# Mutating a minibinder against a RidA family protein

The target was a RidA family protein from Actinomycetes.

Target sequence: MTTTPATERSPFVYASALAIDVATMKLVPEADTIEHEIEVVLSRVAARLAAAGLGLEDVVKTTCYVREASDVEEVAAGYAKAFPGQLPVTNTVVLGLAGNCRVQIDTVAARRG

Starting minibinder sequence: SLDDIDEDKVNIKLDKDGNLVVQFYDGEVLLAIFVFEPDGDEPHVAVLADLSDEELDIMRRVAKQLHKNHKKFLAEQ

The predicted pose of the binder on its target:
Amino acid sequence: MTTTPATERSPFVYASALAIDVATMKLVPEADTIEHEIEVVLSRVAARLAAAGLGLEDVVKTTCYVREASDVEEVAAGYAKAFPGQLPVTNTVVLGLAGNCRVQIDTVAARRG
Amino acid sequence: SLDDIDEDKVNIKLDKDGNLVVQFYDGEVLLAIFVFEPDGDEPHVAVLADLSDEELDIMRRVAKQLHKNHKKFLAEQ
């Protein structure tokens, strides 16, 4: 048995989000395009990182989950545009997602110091 | 709910087998994971923090509601 980094003060903080309203399992209205959906997702990730005193600039790794293979290029473009500064190392995975969302983003941020 | 559960304190995912995965957080700390199989009504549960029976019961009720919402969404497709 090993504890996850989150049970001790890990040098990394994990945050994940998607742009759905969990009461309905449907995309929030502002997620009307893939670009806007990514903005919502990253805003929610940023809020979770902020609880740990971090921001998106501290993200060192992401996994981007995309529902449709045909959307991968559009997601990559919107992702690169919405992420501040240089894009961190990113994996892209095509698989089913909850509700009607088209993208979910998992992040690993590194604590300062 | 934990009185005023913010949707930002819960995350949901589908895994590769179509299971609904519900994760409960307090800030950066993952407290518990509930996993619902597509055909199952009772979740598999991993408790990752020191939670009271009352706290866990609230999470279970929330997770079951999310699972119900998920099934309703699927039925409407």
């Amino acid at each position: 048995m090993t504890t996850t980094p989150a049970t001790e003060r890990s040098p990394f903080v994990y945050a994940s989000a998607l742009a759905i309203d969990v009461a309905t399992m449907k995309l929030v209205p502002e997620a009307d395009t893939i670009e806007h959906e990514i903005e919502v997702v990253l805003s929610r990730v940023a809020a979770r990182l902020a609880a740990a005193g971090l921001g998106l600039e501290d993200v060192v790794k992401t996994t981007c989950y995309v529902r449709e293979a045909s959307d991968v290029e559009e997601v990559a473009a919107g992702y690169a545009k919405a992420f501040p500064g240089q894009l961190p190392v990113t994996n892209t995975v095509v698989l089913g997602l909850a509700g009607n969302c088209r993208v979910q983003i998992d992040t690993v941020a590194a604590r300062r110091g | 709910s934990l009185d005023d559960i913010d949707e930002d304190k819960v995350n949901i995912k589908l895994d590769k087998d179509g299971n609904l995965v519900v994760q409960f957080y307090d800030g950066e700390v993952l407290l518990a994971i509930f996993v619902f199989e597509p055909d199952g009504d009772e979740p598999h549960v991993a408790v990752l923090a020191d939670l009271s029976d009352e706290e866990l019961d609230i999470m279970r009720r929330v997770a079951k509601q999310l699972h119900k919402n998920h099934k309703k969404f699927l039925a409407e497709q």

All structures and outcomes here are computed predictions, and none has been checked by experiment.

## Strand 1 and its surroundings

The first design carried N11H, in the binder's strand 1, and was predicted to be neutral. N11 had hydrogen-bonded to target S16 and rested against it. The histidine lay against target A15, S16 and R48, and hydrogen-bonded to R48 instead. One polar contact seems to have been traded for another of similar worth, and the starting design remained the parent sequence.

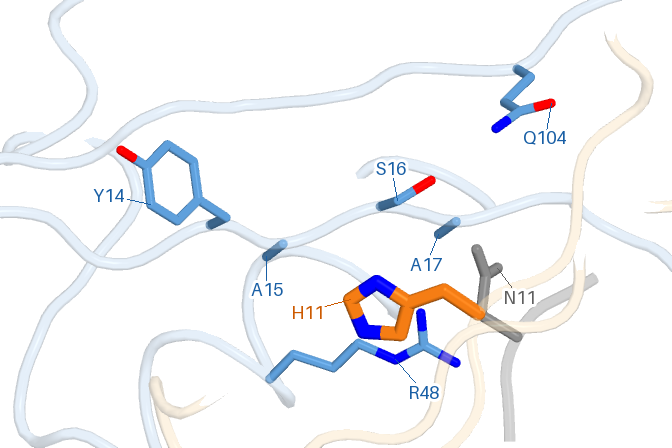
N11H near target Y14, A15, S16, A17, R48 and Q104, with the old side chain in gray, the new one in orange and target residues in blue. Here and below, any dashes link polar atoms that lie close in one sampled model; the text follows the consensus of the predictions, so the two can differ.

With N11T, E28F, L66R and N69Y together, predicted affinity fell sharply. In the parent sequence, loop residue E28 formed a salt bridge with target R111 and touched target V13. From binder helix 1, L66 lay against target V22, and N69 hydrogen-bonded to the backbone of target V22 and A23. The variant could not be placed reliably on the target. Removing a charge pair or bringing arginine up to a nonpolar valine could each have hurt, but no single mutation could be blamed.

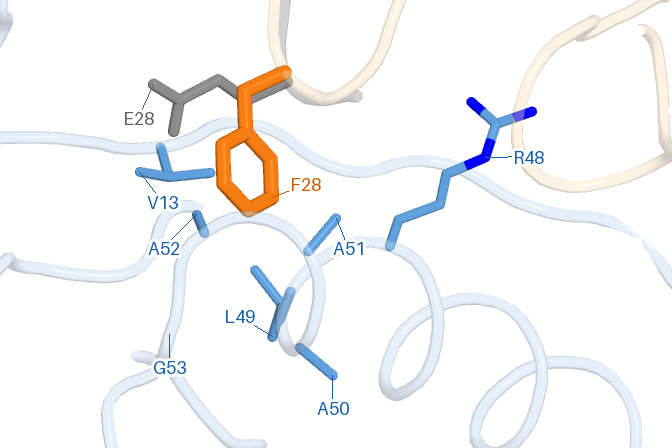
E28F, with the variant laid onto the parent's pose, near target V13 and the stretch from R48 to G53.

K13N, alone in strand 1, gave a poorer predicted binder. K13 had formed a salt bridge with D106, on a strand of the target. Asparagine is shorter and uncharged, so loss of that pairing was the likely cause, although the variant's pose was too uncertain to show its contacts.

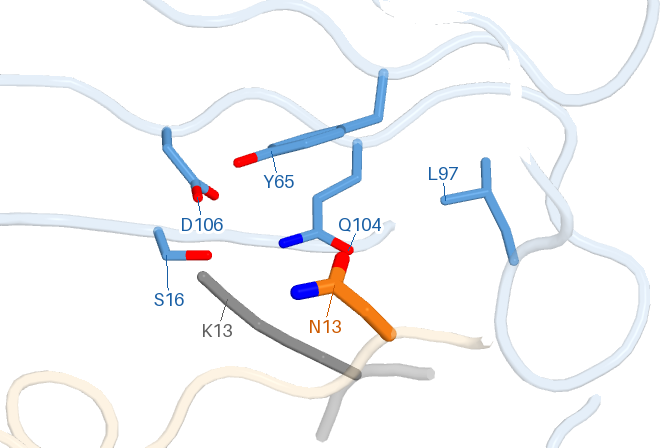
K13N beside target S16, Y65, L97, Q104 and D106.

Computed binding went down steeply with V10D, also in strand 1. V10 had hydrogen-bonded to target R48 through its backbone, which aspartate could in principle do too, so that contact did not explain the result. No dependable pose emerged. Aspartate favors strands much less than valine does and is costly to bury, so it may have unsettled the binder's strand despite the positive arginine nearby.

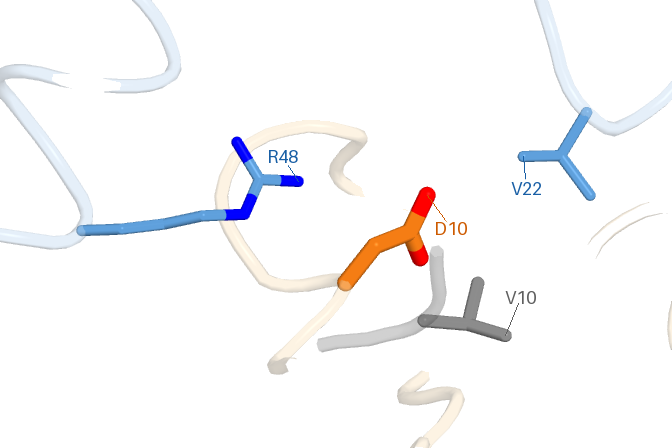
V10D with target V22 and R48.

The pair K13Y and L66V was predicted to be strongly deleterious. Tyrosine removed the charge that had paired with target D106, while valine shortened the helix side chain that had reached target V22. The binding mode was unresolved. The drop exceeded that of K13N, but the difference could have come from the bulky ring, from L66V or from both.

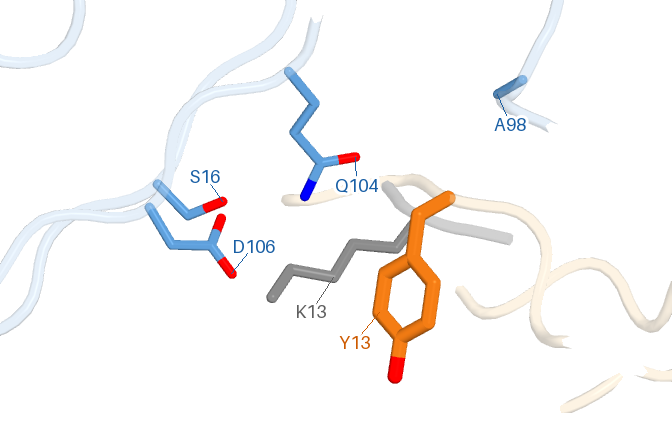
K13Y among target S16, A98, Q104 and D106.

With K13R, predicted affinity rose. The arginine kept the salt bridge to target D106 and added hydrogen bonds to target Y14 and S16, although binder I12 lost its contact with target I20. Arginine's guanidinium group can donate hydrogen bonds in several directions while holding a positive charge. That probably suited this polar patch better than lysine's single amino group or the uncharged replacements. This design became the parent sequence.

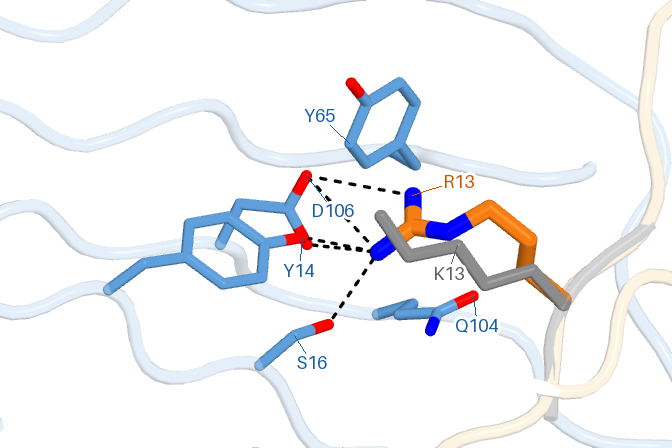
K13R with target Y14, S16, Y65, Q104 and D106.

## Side chains across strands 1 and 2

L20F and Y25W, both in strand 2, together made a better predicted binder. L20 had only grazed target A98, whereas F20 settled against target M25, which binder H70 no longer touched. W25 lay against target Y14, as the tyrosine had. Aromatic rings pair well with methionine, making the new F20 contact a plausible source of the gain, but the larger ring at position 25 may also have contributed. Both mutations were carried forward.

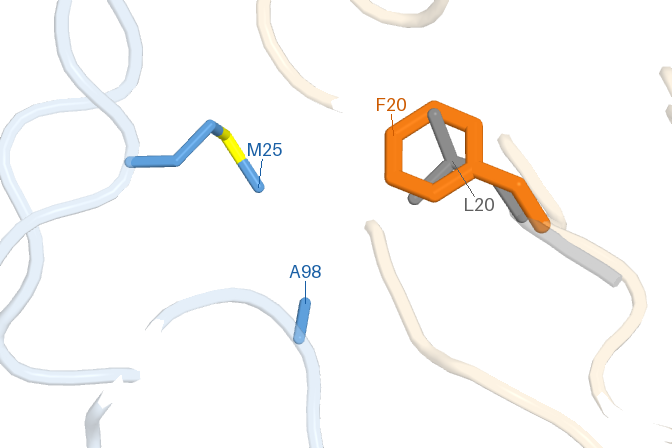
L20F next to target M25 and A98.

A design combining I12L, L14E, F20M and L66Q sent computed binding far down. All four positions had made nonpolar contacts: I12 with target L18 and M25, L14 with target G96, L97 and A98, F20 with target M25, and L66 with target V22. The variant had no trustworthy placement. A charged glutamate and a polar glutamine would be poor partners for these greasy surfaces, though their effects could not be separated from those of the two milder mutations.

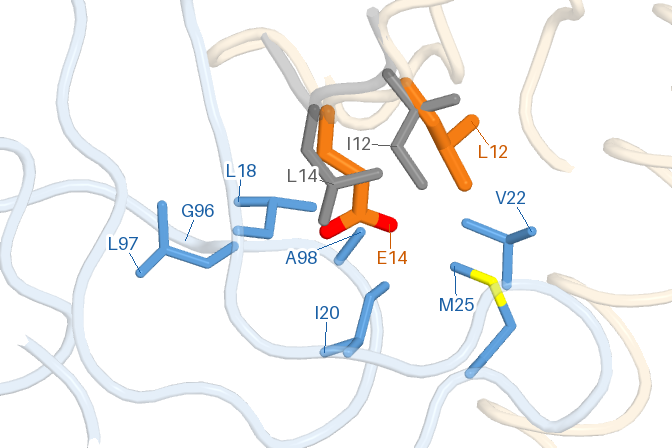
I12L and L14E, with the variant laid onto the parent's pose, near target L18, I20, V22, M25 and G96 to A98.

N11S with R13V gave a much poorer predicted binder. In this parent sequence N11 only brushed target Y14, S16 and R48, while R13 held the hydrogen bonds to target Y14 and S16 and the salt bridge to D106. A valine side chain can make none of these. The new contacts could not be established, but the earlier K13N result made R13V the likelier cause.

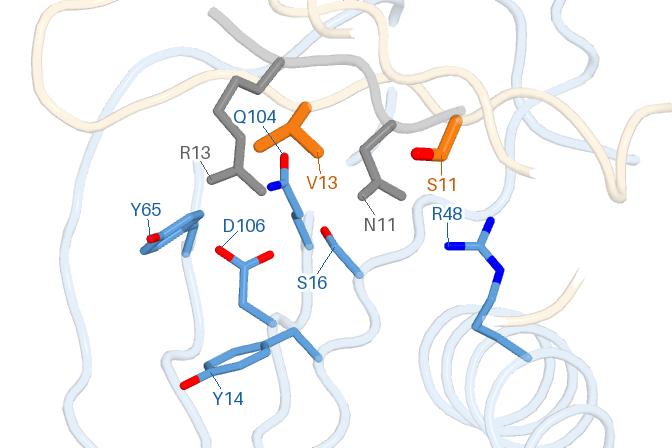
R13V and N11S near target Y14, S16, R48, Y65, Q104 and D106.

F20V on its own lowered predicted affinity greatly. The phenylalanine had reached target M25, but valine made no lasting contact with the target. Other binder residues shifted too: I12 exchanged target L18 for A98, and L14 lost target A98. New contacts from N11 to target Q104 and from L66 to target M25 did not compensate. Position 20 apparently needed enough bulk to reach the target and to hold the surrounding nonpolar side chains in place.

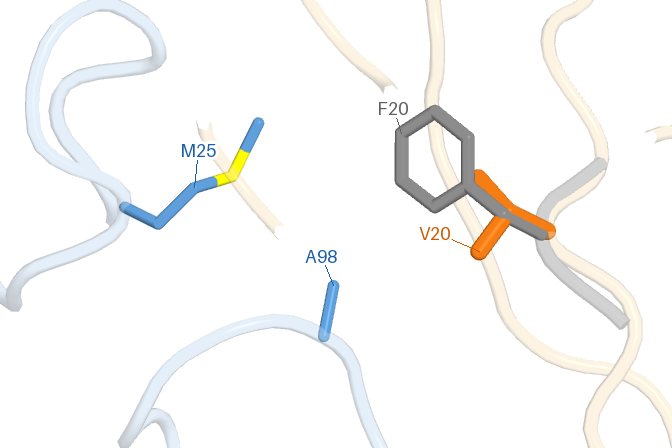
F20V with target M25 and A98.

## The binder's loops and adjoining strands

K16V, in the loop after strand 1, left computed binding essentially unchanged. The lysine had skimmed target L95, and valine made fuller contact with it. The nonpolar match was reasonable, but perhaps too peripheral to matter. The parent sequence stayed as it was.

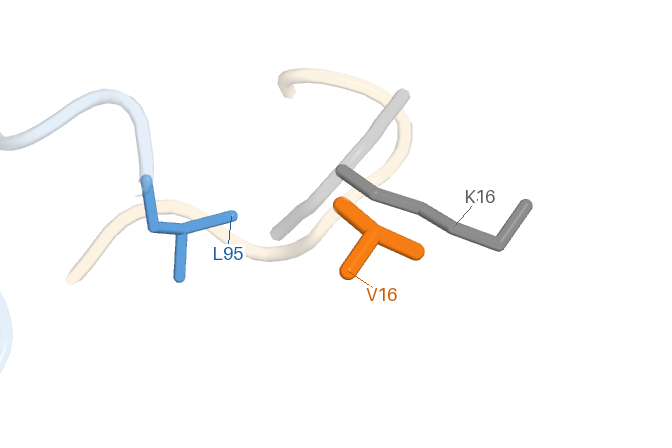
K16V beside target L95.

The next design combined N11L and L14V with the reversions R13K and W25Y, and it was predicted to be highly deleterious. L11 rested against target S16, and Y25 still met target Y14. However, K13 only grazed target Y65, without the salt bridge to D106 it had made in the starting design. V14 kept target L97 and A98 but lost G96. Binder I12 also lost target L18 and its backbone hydrogen bond to target Q104. Together the mutations seem to have loosened strand 1, even though L66 and H70 in the binder's helix gained contact with target M25.

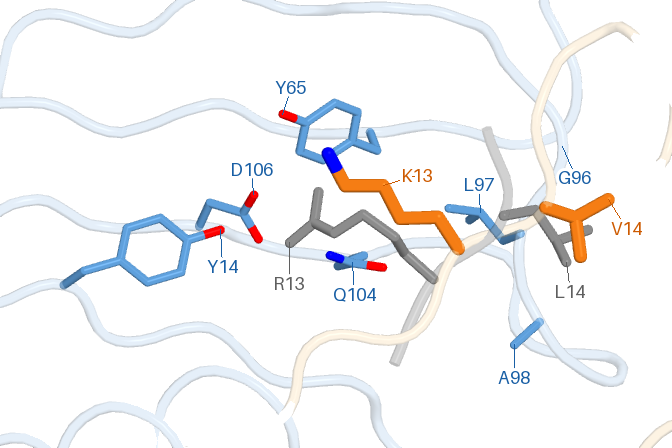
L14V and R13K with target Y14, Y65, G96, L97, A98, Q104 and D106.

When V10I, K16V, A46T and M59F were introduced together, computed binding went up. V10 had only marginal contact with target R48 in the parent sequence, and I10 recovered the backbone hydrogen bond seen at the start. V16 lightly touched target L95, while position 46 in strand 4 and position 59 in helix 1 had no persistent target contact before or after. Isoleucine, unlike aspartate, is nonpolar and favors strands, so it may have steadied this segment. Effects within the binder's fold were also possible, and no mutation could be credited alone. All four entered the parent sequence.

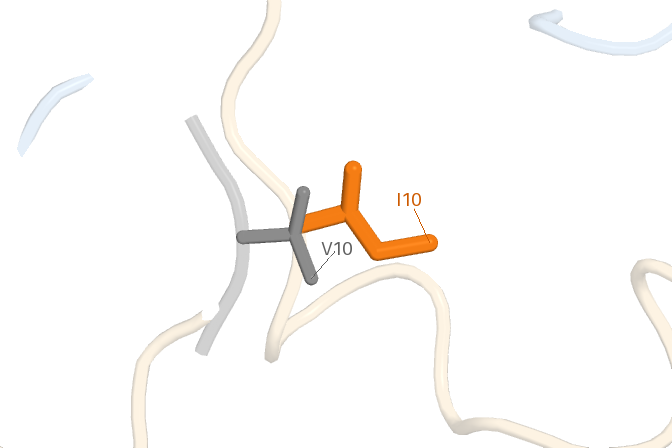
V10I, with no target residue close enough to be drawn.

D3P, in the N-terminal loop, and V29E, in strand 3, were jointly predicted to be neutral. Neither position engaged the target consistently with either side chain, which probably explained why such large chemical changes mattered so little. They were not kept.

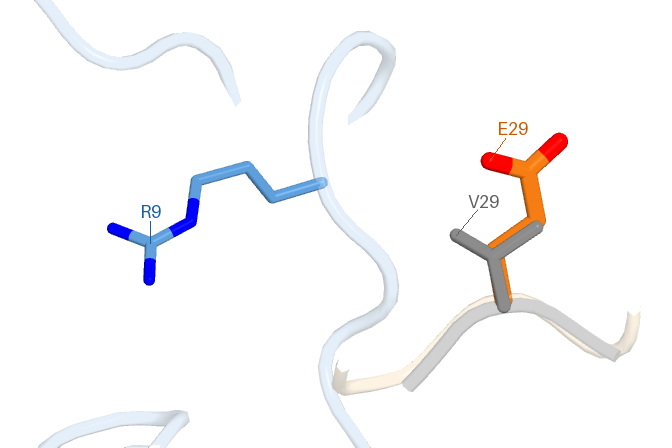
V29E with target R9.

Predicted affinity held level with N11T. The asparagine had been hydrogen-bonding to target Q104 in this parent sequence, and threonine bonded to target R48 instead. As with histidine, a polar side chain here seemed able to find another partner at little cost. N11 was retained.

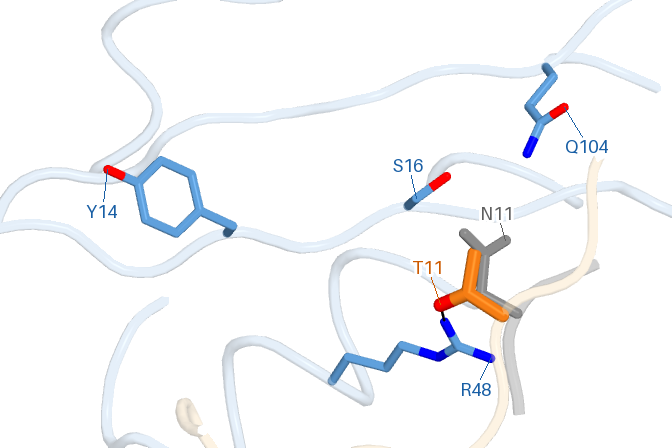
N11T among target Y14, S16, R48 and Q104.

## The target surface around V22 and M25

L2Q with I12F produced a poorer predicted binder. L2, in the N-terminal loop, had leaned on target V22, and glutamine gave up that contact. F12 kept the backbone hydrogen bond to target Q104 and the contacts with target L18 and M25, and also reached I20, V22 and A98. Touching more of the target was therefore not enough. The ring may have crowded the site, or the loss of L2 may have outweighed any benefit.

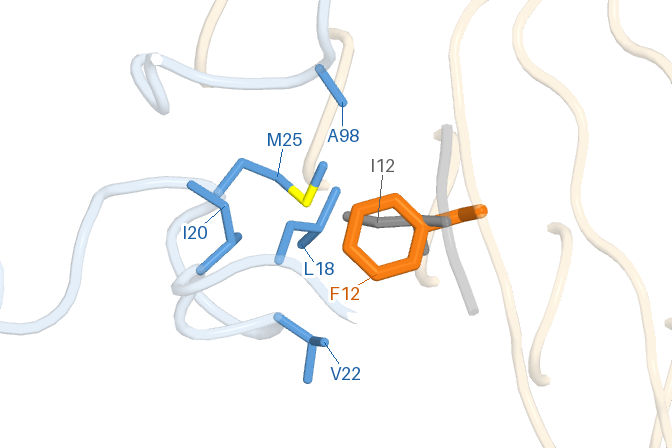
I12F among target L18, I20, V22, M25 and A98.

For the combination of D8F, L14Y, F20Y and V29P, predicted affinity fell a long way. In the parent sequence, loop residue D8 made a backbone hydrogen bond to target R48, L14 fitted against target G96 to A98, and F20 met target M25. The variant's position on the target was uncertain. The tyrosines may have brought hydroxyl groups and extra bulk into nonpolar contacts, and proline may have disrupted strand 3 by removing a backbone hydrogen-bond donor, which the tolerated glutamate had preserved.

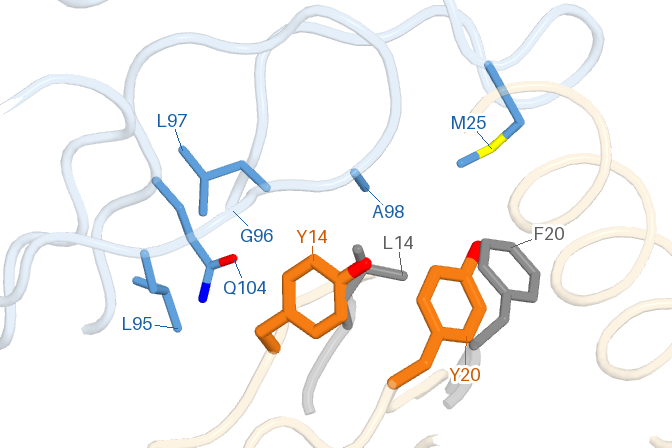
L14Y and F20Y near target M25, L95 to A98 and Q104.

L2I made no appreciable difference to computed binding. Isoleucine lay against target V22 as leucine had, and binder I12 regained contact with target I20. Either branched nonpolar side chain appeared adequate here, and the parent sequence kept L2.

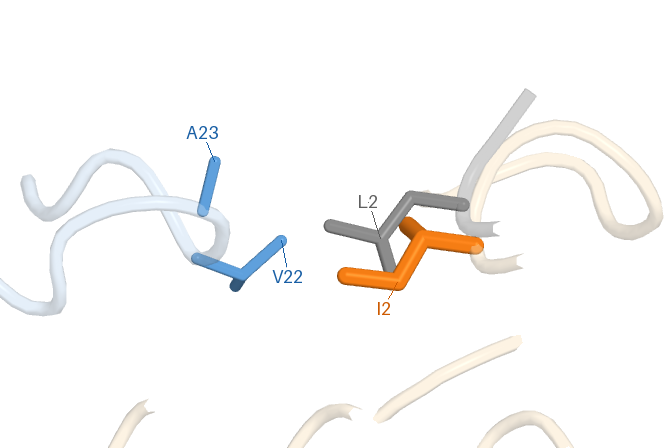
L2I beside target V22 and A23.

F73M, in helix 1, was predicted to be neutral. Methionine covered the same target loop residues as phenylalanine: M25, K26, G99 and N100. Elsewhere, binder F20 gained target A98 and binder H70 gained target M25 and A98, while I12 lost target L18 and E28 lost target V13. A long, flexible nonpolar chain seemed able to stand in for the ring, with the other shifts roughly cancelling. The mutation was not adopted.

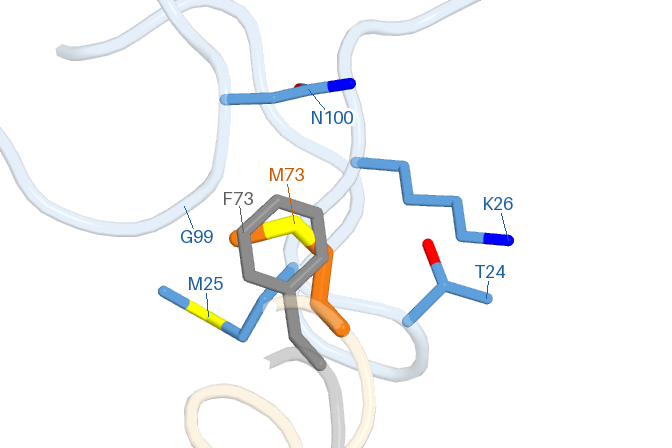
F73M with target T24, M25, K26, G99 and N100.

## The interface as a whole

The best design overall carried V10I, K13R, K16V, L20F, Y25W, A46T and M59F. It was a far better predicted binder than the starting design, and its interface was modelled with confidence.

Final sequence: SLDDIDEDKINIRLDVDGNFVVQFWDGEVLLAIFVFEPDGDEPHVTVLADLSDEELDIFRRVAKQLHKNHKKFLAEQ

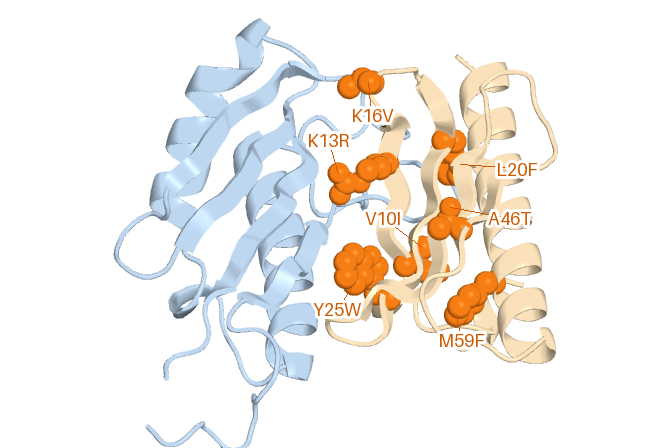
The whole final complex, with the target in pale blue, the binder in pale orange and side chains that differ from the start as orange spheres.

The predictions favored a binder whose strand 1 combined backbone hydrogen bonds with both polar and nonpolar side-chain contacts. D8 and I10 made backbone hydrogen bonds to target R48, and I12 made one to target Q104. Arginine was the preferred residue at position 13, where it paired with target D106 and hydrogen-bonded to target S16, while position 11 accepted several polar side chains. Further polar contacts came from E28, which formed salt bridges with target R9 and R111, and from N69, which bonded to the backbone of target V22 and A23, although neither was mutated alone.

Against the target's loops, the predictions favored nonpolar side chains: I12 on target L18 and M25, L14 on target G96 to A98, a large residue such as F20 on target M25, and L2 and L66 on target V22. Isoleucine served about as well at position 2, as did methionine at position 73. The clearest things to avoid, each shown by a single mutation, were aspartate at position 10, a short uncharged residue at 13 and a small side chain at 20. Designs that put polar or charged residues at positions 2, 14 or 66 also lost predicted affinity, though always in company with other mutations.